The target is a bacterial STAS domain protein.

Target sequence: MLSPKVELRTEQGILYAEFWDCLRLDPAPVKDLLSKYKTAAAEGSRPDLIIDFSGVTFAGSAALSGFVNLQRTCRQNGGRILLCNLEPTVSEAFRLSRLDSMFSFVADPPAAFQALDA

Starting nanobody, numbered sequentially along the chain: QVQLVESGGGLVQAGGSLRLSCAASGYTEGIYIMGWFRQAPGKEREGVAAMSLSSGETLYADSVKGRFTISRDKGKNTVYLQMDSLKPEDTATYYCAAFQKGPSSRTLRHWGQGTQVTVSS

The predicted pose of the binder on its target:
């Protein structure tokens, strides 16, 4: 059994989240990420967050609303969220839900790190 | 390095069936999802069916539910896509994909070169 379906760690001094083994991304892993992010920020971590979608095959609109709360929390801490490695249909789900303008999308983790520490 | 080789594509009449296979070779340790994606000309790639190799859970795009079945050989690095009740709208290049836990726990995504499926009316 795979538990959890989201991992949060620090890479190159930046918080890095990866959803994995997520055939369909559901709301629960996104809520878990929010909780983990709040804990890391409260412990003094740099407030920026990279989210790697490599392990996500499908995403439903219900899960996407959880990212709005995450974005708001991240902005309140003075950080940026970058999303990377999205399959086209997953990124289109953000667009169809009218959430695409709220987030920054980059191709891959190297691009995300570069954007945050350029 | 992981290599994925698809086979089983071809031309079939609407209502017909095809079975795609995908053989994974090389360093396959850590692969946790295998699945099928498709891309028709002028359209973006879309997920068709996927299977978690750790749990056995499967998921299908709504457009193929009830018609397509993903499966695997036990003890082998091969997954299949059984495609029944095919429609002209299923015409696309079908790609096998494998998602693997790589270095530093990052996922590596591997793709086959694709096999053509053409469904005539």
């Amino acid at each position: 059994m795979l538990s959890p379906k989201v991992e949060l760690r620090t890479e190159q001094g930046i918080l890095y989240a990866e959803f994995w083994d997520c055939l369909r991304l559901d709301p629960a892993p996104v809520k878990d990420l929010l909780s983990k992010y709040k804990t890391a920020a409260a412990e003094g971590s740099r407030p920026d967050l990279i989210i790697d979608f490599s392990g996500v095959t499908f995403a439903g609109s219900a899960a996407l609303s959880g990212f709005v709360n995450l974005q708001r929390t991240c902005r309140q801490n003075g950080g940026r969220i970058l999303l990377c490695n999205l399959e086209p249909t997953v990124s289109e789900a953000f667009r169809l839900s009218r959430l695409d303008s709220m987030f920054s999308f980059v191709a891959d983790p190297p691009a995300a790190f570069q954007a945050l520490d350029a | 390095q992981v290599q994925l080789v698809e086979s089983g594509g071809g031309l079939v009449q609407a209502g017909g069936s095809l079975r795609l296979s995908c053989a994974a070779s090389g360093y396959t340790e850590g692969i946790y999802i295998m699945g099928w994606f498709r891309q028709a000309p002028g359209k973006e790639r879309e997920g068709v069916a996927a299977m978690s190799l750790s749990s056995g859970e499967t998921l299908y795009a709504d457009s193929v539910k009830g018609r397509f079945t993903i499966s695997r050989d036990k003890g082998k690095n091969t997954v299949y896509l059984q495609m029944d009740s095919l429609k002209p709208e299923d015409t696309a290049t079908y790609y096998c994909a494998a998602f693997q836990k790589g270095p530093s726990s990052r996922t590596l995504r591997h793709w086959g070169q694709g096999t053509q499926v053409t469904v005539s009316s």

Every structure and every effect on binding described here comes from computational prediction, not from laboratory measurement.

For S54->R, predicted binding to the target is about steady. In the starting design, our first reference, this CDR2 serine hydrogen-bonds to target D21 and rests against target L2. Arginine instead forms a salt bridge with D21 and lies against target W20, while binder R106 loses touch with target P109. The gains and losses may cancel, and the reference is unchanged.

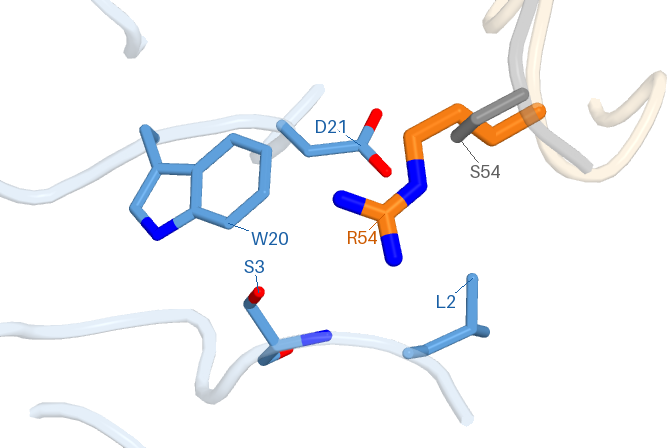
S54->R beside target L2, S3, W20 and D21, with the old side chain gray, the new one orange and target residues blue. The close-ups each come from a single predicted structure, whose polar contacts are dashed; the description keeps to bonds found in a majority of the models.

In silico, I33->V + S54->Y + S105->W + R106->I should sharply lower affinity. No reliable pose emerges, so we can only read what is at stake. I33 in CDR1 sits against target D21 and L23, binder S54 bonds to D21, and R106 in CDR3 pairs with target E11, while S105 only grazes the surface. Losing polar partners may matter, but no single substitution can be blamed.

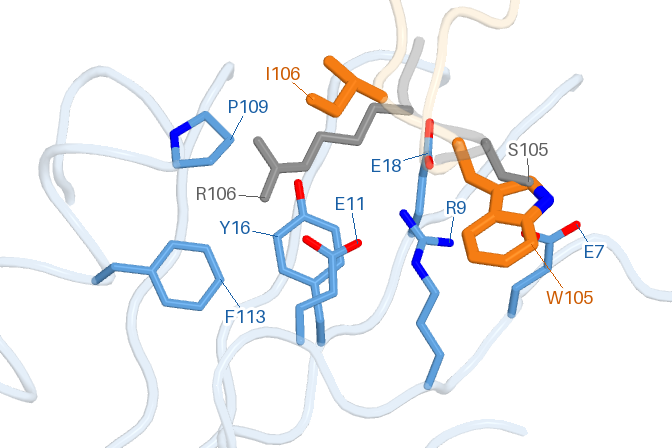
R106->I and S105->W laid onto the reference pose near target R9, E11, Y16 and E18.

The thing to know about I33->W + A50->V + S105->N + R106->H is that it is predicted to weaken the interaction greatly. This candidate also has no dependable pose. Tryptophan adds bulk beside target D21 and L23, valine enlarges the CDR2 residue facing target T57, and the mostly neutral histidine is a poor charge partner for target E11. Their effects cannot be separated, and all are dropped.

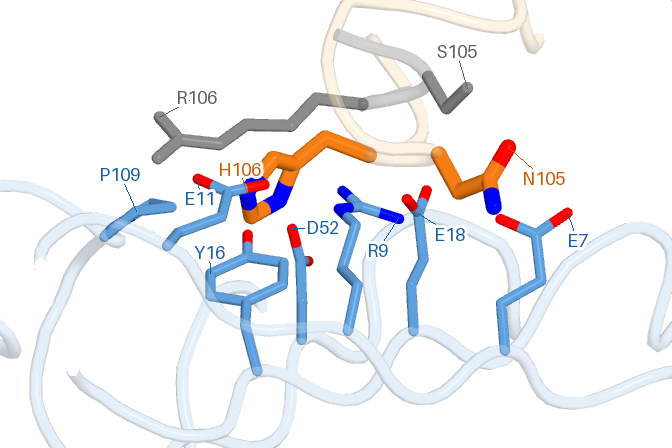
R106->H and S105->N laid onto the reference pose near target E7, R9, E11 and Y16.

For E57->I + S105->R + R106->V + T107->N, computed binding is lower. I57 keeps the glutamate's contact with target L23, and R105 gains a salt bridge to target E7. However, V106 gives up target E11, Y16 and P109 and merely brushes E18. N107 keeps the backbone hydrogen bond to E18, but trades threonine's second E18 bond and its contact with target S54 for a bond to the target's F19 backbone. The new salt bridge apparently cannot cover the combined losses.

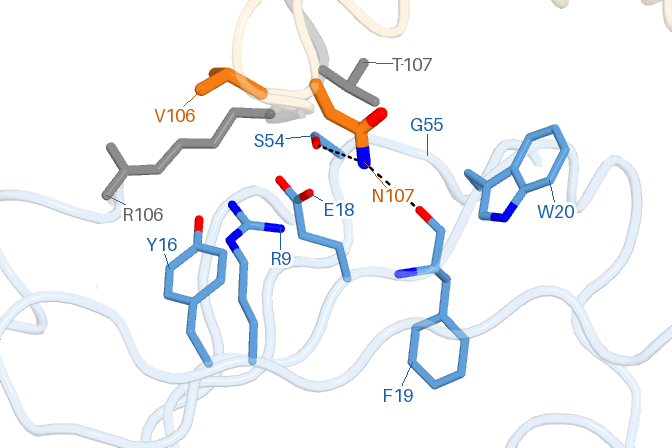
T107->N and R106->V with target Y16, E18, F19 and S54.

In silico, R109->Q should reduce affinity. This CDR3 arginine forms a salt bridge with target E87, hydrogen-bonds to the backbone of target N85 and leans on target S54. Neutral glutamine keeps only the S54 contact, which suggests that this loop region wants a long, positively charged hydrogen-bond donor. Arginine stays.

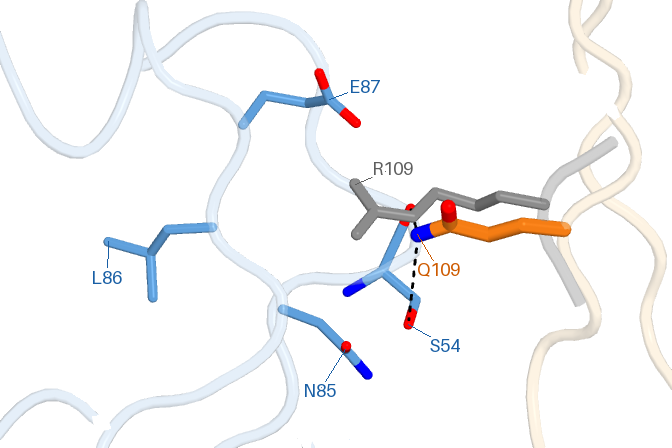
R109->Q with target S54, N85 and E87.

The point about F99->L is that it weakens the modelled interaction. Both side chains reach from CDR3 to target G55, but with leucine, binder K101 loses its salt bridge to target E18 and R106 leaves P109. Glycine exposes its backbone, and a flat ring may cover it in a way that better positions the rest of CDR3.

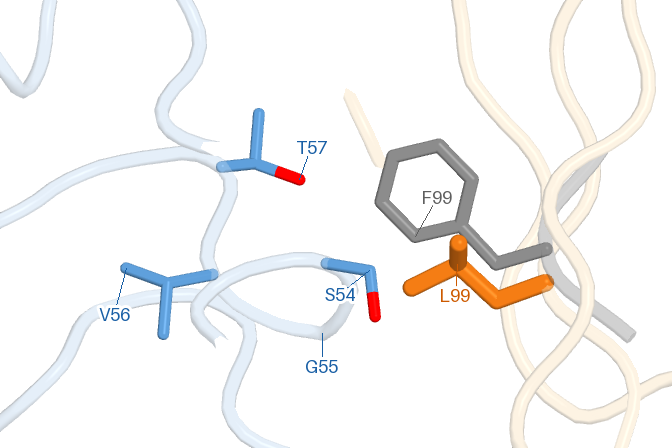
F99->L with target S54, G55, V56 and T57.

For S52->Y, predicted binding is far lower, with no trustworthy pose. The CDR2 serine hydrogen-bonds to target D21 while tucked against L23. Tyrosine also has a hydroxyl, but carries it at the end of a large ring that probably cannot fit the same space. Serine is retained.

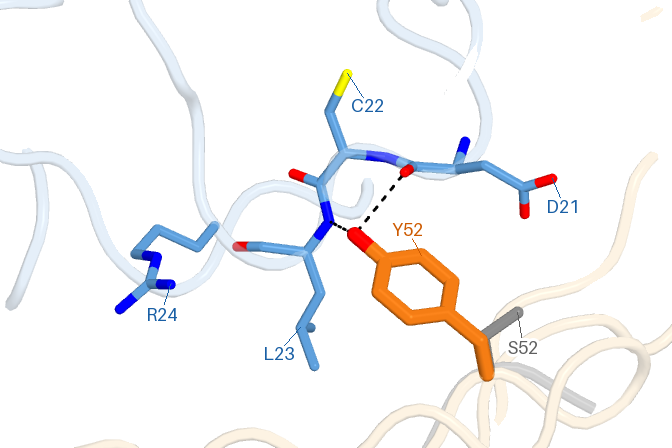
S52->Y with target D21, C22, L23 and R24.

In silico, T107->D should lower affinity steeply, and the complex is no longer modelled with confidence. Threonine hydrogen-bonds to target E18 through both backbone and side chain. Aspartate cannot donate the side-chain bond and would put one negative charge beside another, a likely reason for the drop.

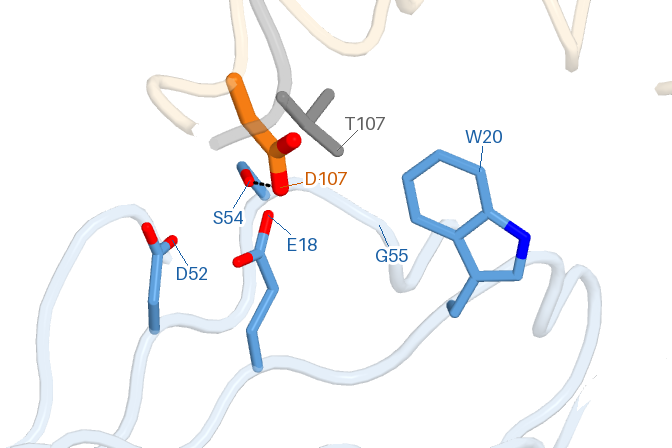
T107->D with target E18, W20, D52 and S54.

What matters about S104->A is that it leaves the predicted interaction essentially alone. Serine and alanine both barely reach target R9, so the hydroxyl seems to contribute little. Binder R106 again slips off P109, with no evident cost. The starting design remains the reference.

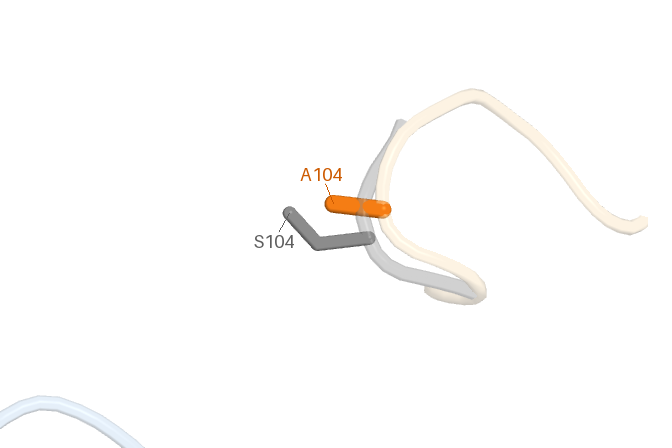
S104->A, with no target residue close enough to be drawn.

For R106->Y, expected binding is lower, and the pose is uncertain. Although arginine sits near the like charge of target R9, it pairs with E11 and lies along Y16 and P109. Tyrosine could offer packing but no salt bridge. This isolated change suggests that the positive charge is useful, in line with the earlier combinations that removed it.

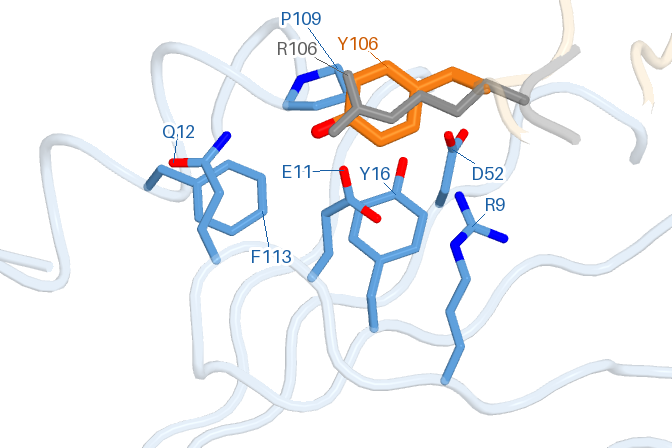
R106->Y with target R9, E11, Y16 and P109.

In silico, L59->F should raise affinity. The CDR2 leucine touches target L23, R24 and F58, and phenylalanine keeps all of these partners, although binder E57 loses contact with L23. The broader aromatic ring plausibly covers this largely hydrophobic patch more fully. This candidate becomes the reference.

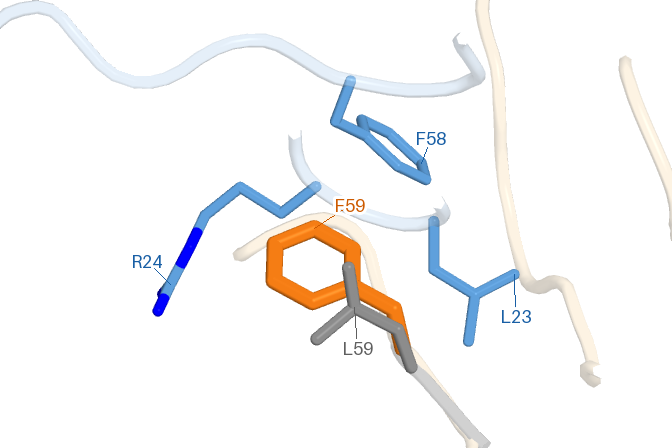
L59->F with target L23, R24 and F58.

The thing to know about M34->S + A50->V + S54->R + Q100->S is that it strengthens the predicted interaction. Binder positions 34 and 100 have no stable target contact before or after. A50 only skims target L23 and T57 in the reference, whereas V50 nestles against both and against F58. R54 replaces a hydrogen bond to D21 with a salt bridge and adds contact with W20.

Nearby, binder F37 meets target T57, A61 meets F58, and E57 returns to L23. Fuller hydrophobic packing is a reasonable explanation, but this candidate cannot apportion credit. All four substitutions join F59 in the new reference.

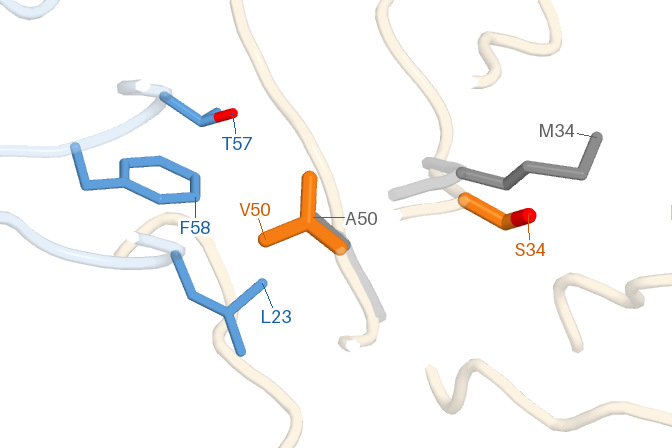
A50->V and M34->S with target L23, T57 and F58.

For R109->E, computed binding is much lower, and no credible pose is found. In the current reference, arginine pairs with target E87 and donates a hydrogen bond to the backbone of target S54. Glutamate can do neither and would probably repel E87, so arginine is kept.

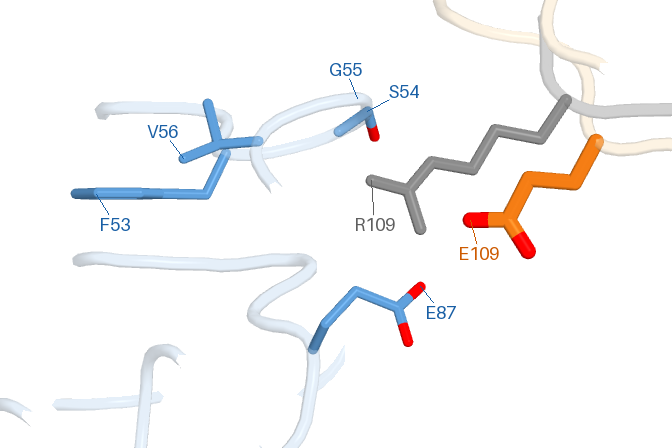
R109->E with target S54, G55, V56 and E87.

In silico, S105->E should increase affinity. Serine lies at the fringe of target E7, R9 and E18, and glutamate likewise only grazes R9 and E18, forming no salt bridge. Neighboring binder R106 does gain a hydrogen bond to target Y16. The benefit may therefore be indirect, though the contacts do not settle its cause. E105 is carried into the reference.

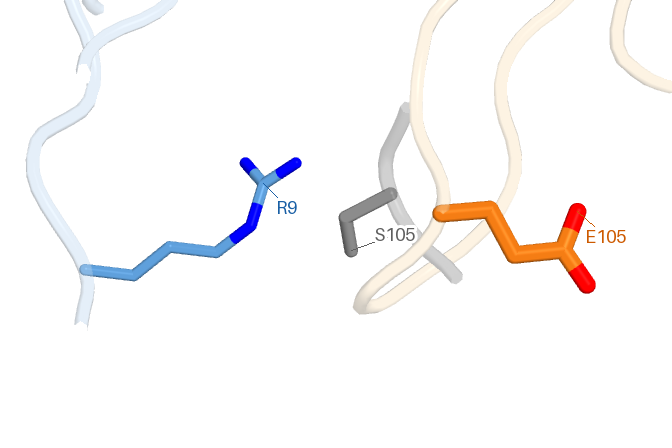
S105->E beside target R9.

The lesson of R54->S is that reverting this position weakens the modelled interaction. Arginine now hydrogen-bonds to target S3 as well as engaging W20 and D21, while serine bonds only to D21. The surroundings shift too: binder S34 gains contact with L23 and L53 bonds to D21, but I33 and F59 leave L23, and Y32 leaves D21. R54 stays. It made little difference in the starting design, so its value appears to depend on the substitutions around it.

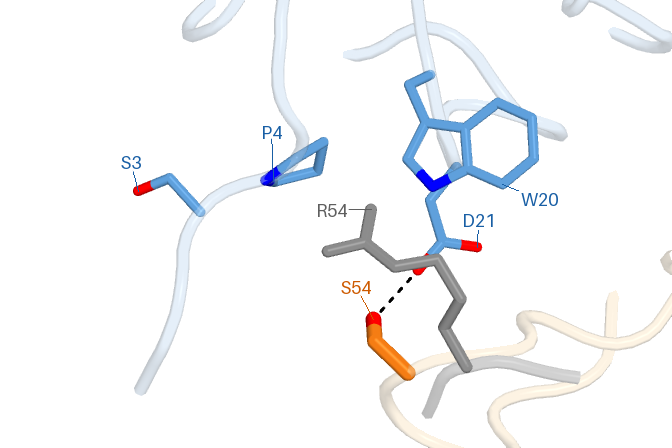
R54->S with target S3, P4, W20 and D21.

For F99->Y, predicted binding is far lower. The ring leaves target G55 for W20, while binder Y32 loses both W20 and D21, and I33 loses L23. New backbone bonds from binder L53 and R54 to D21, and an S34 contact with L23, evidently do not compensate. The added hydroxyl may not fit over G55. Together with the leucine result, this points to a need for phenylalanine's particular shape.

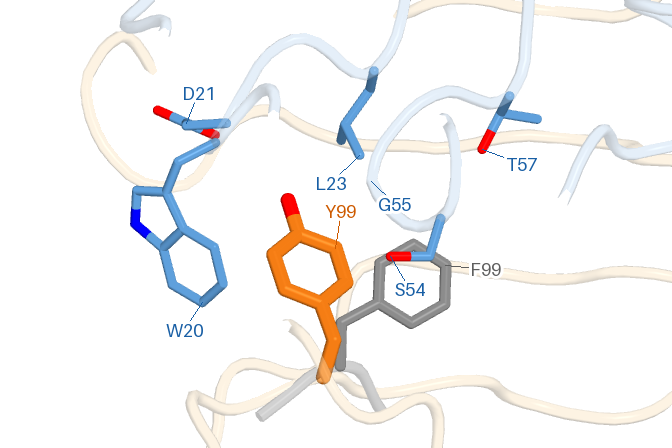
F99->Y with target W20, D21, L23 and G55.

In silico, R109->K should lower affinity. Lysine preserves the salt bridge to target E87 and the bond to the target's S54 backbone, but lacks arginine's further bond to the V56 backbone and its packing against E87. Binder R106 also loses its bond to Y16, while R54 picks up target L2. Charge alone seems insufficient where arginine's branched tip can serve several acceptors at once, and the reference holds.

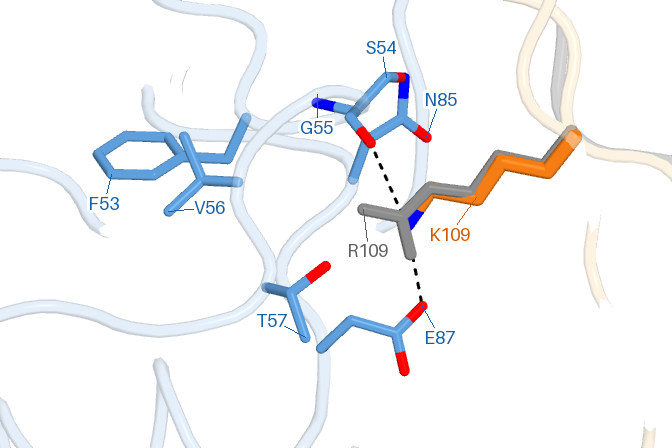
R109->K with target S54, V56 and E87.

The thing to know about S52->G is that it is expected to weaken the interaction severely, leaving no reliable pose. Glycine removes the hydroxyl that bonds to target D21 and the side chain that touches L23, and it may loosen CDR2. Since tyrosine also fares badly, the site seems to need a side chain that is both small and polar.

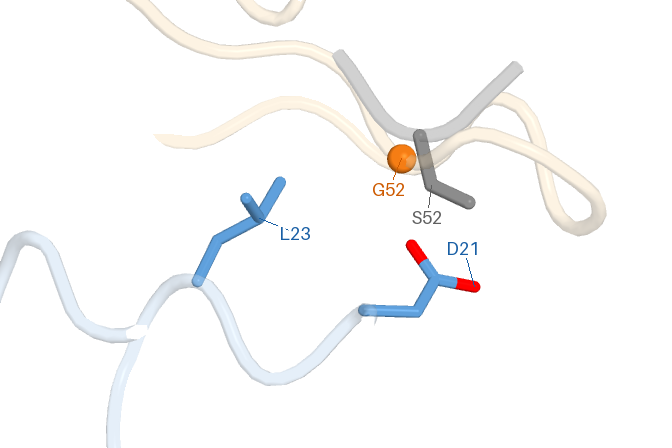
S52->G with target D21 and L23.

For V50->A + F59->L + F99->Y + L108->P, modelled binding is much lower, again without a convincing pose. The reversions at 50 and 59 shrink the side chains covering target L23 and F58, and Y99 is already unfavorable alone. L108 has no lasting target contact, but proline could distort CDR3 between T107 and R109. The individual contributions are unresolved, and none of these substitutions is kept.

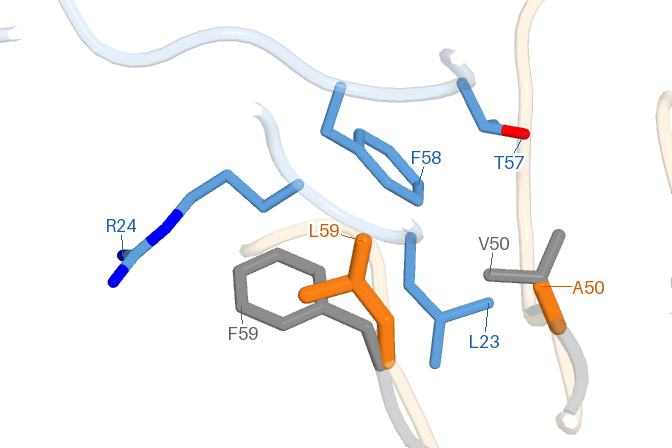
F59->L and V50->A laid onto the reference pose near target L23, R24, T57 and F58.

The best design overall carries M34->S + A50->V + S54->R + L59->F + Q100->S + S105->E. It is predicted to bind far better than the starting nanobody, and its interface is modelled with confidence.

Final sequence: QVQLVESGGGLVQAGGSLRLSCAASGYTEGIYISGWFRQAPGKEREGVAVMSLRSGETFYADSVKGRFTISRDKGKNTVYLQMDSLKPEDTATYYCAAFSKGPSERTLRHWGQGTQVTVSS

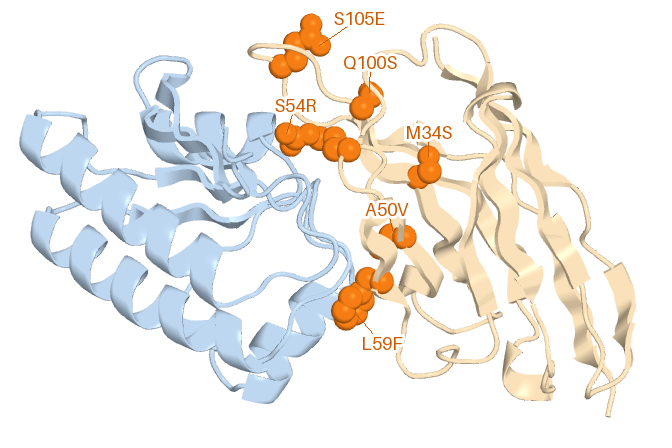
The final complex, with the target pale blue, the binder pale orange and side chains that differ from the start as orange spheres.

Against this target, the predictions favor generous hydrophobic cover of the L23, T57 and F58 patch. Binder F59 helps on its own, and V50 fits alongside it, although its separate contribution is untested. Around target W20 and D21, they favor a small hydrogen-bonding serine at binder position 52 and, in the improved background, arginine at 54, with Y32 and I33 packing nearby. Over target G55, phenylalanine at 99 is preferred to both leucine and tyrosine.

The target's acidic residues call for positive charges and hydrogen-bond donors from CDR3: K101 for E7 and E18, R106 for E11, T107 for E18, and R109 for E87 and the neighboring backbone. Framework R45 also pairs with E87. At the fringe there is more freedom, with alanine tolerated at 104 and glutamate favored at 105. The predictions argue against acids at 107 or 109, removing the charge at 106, swapping R109 even for lysine, and either enlarging S52 to a ring or stripping it to glycine.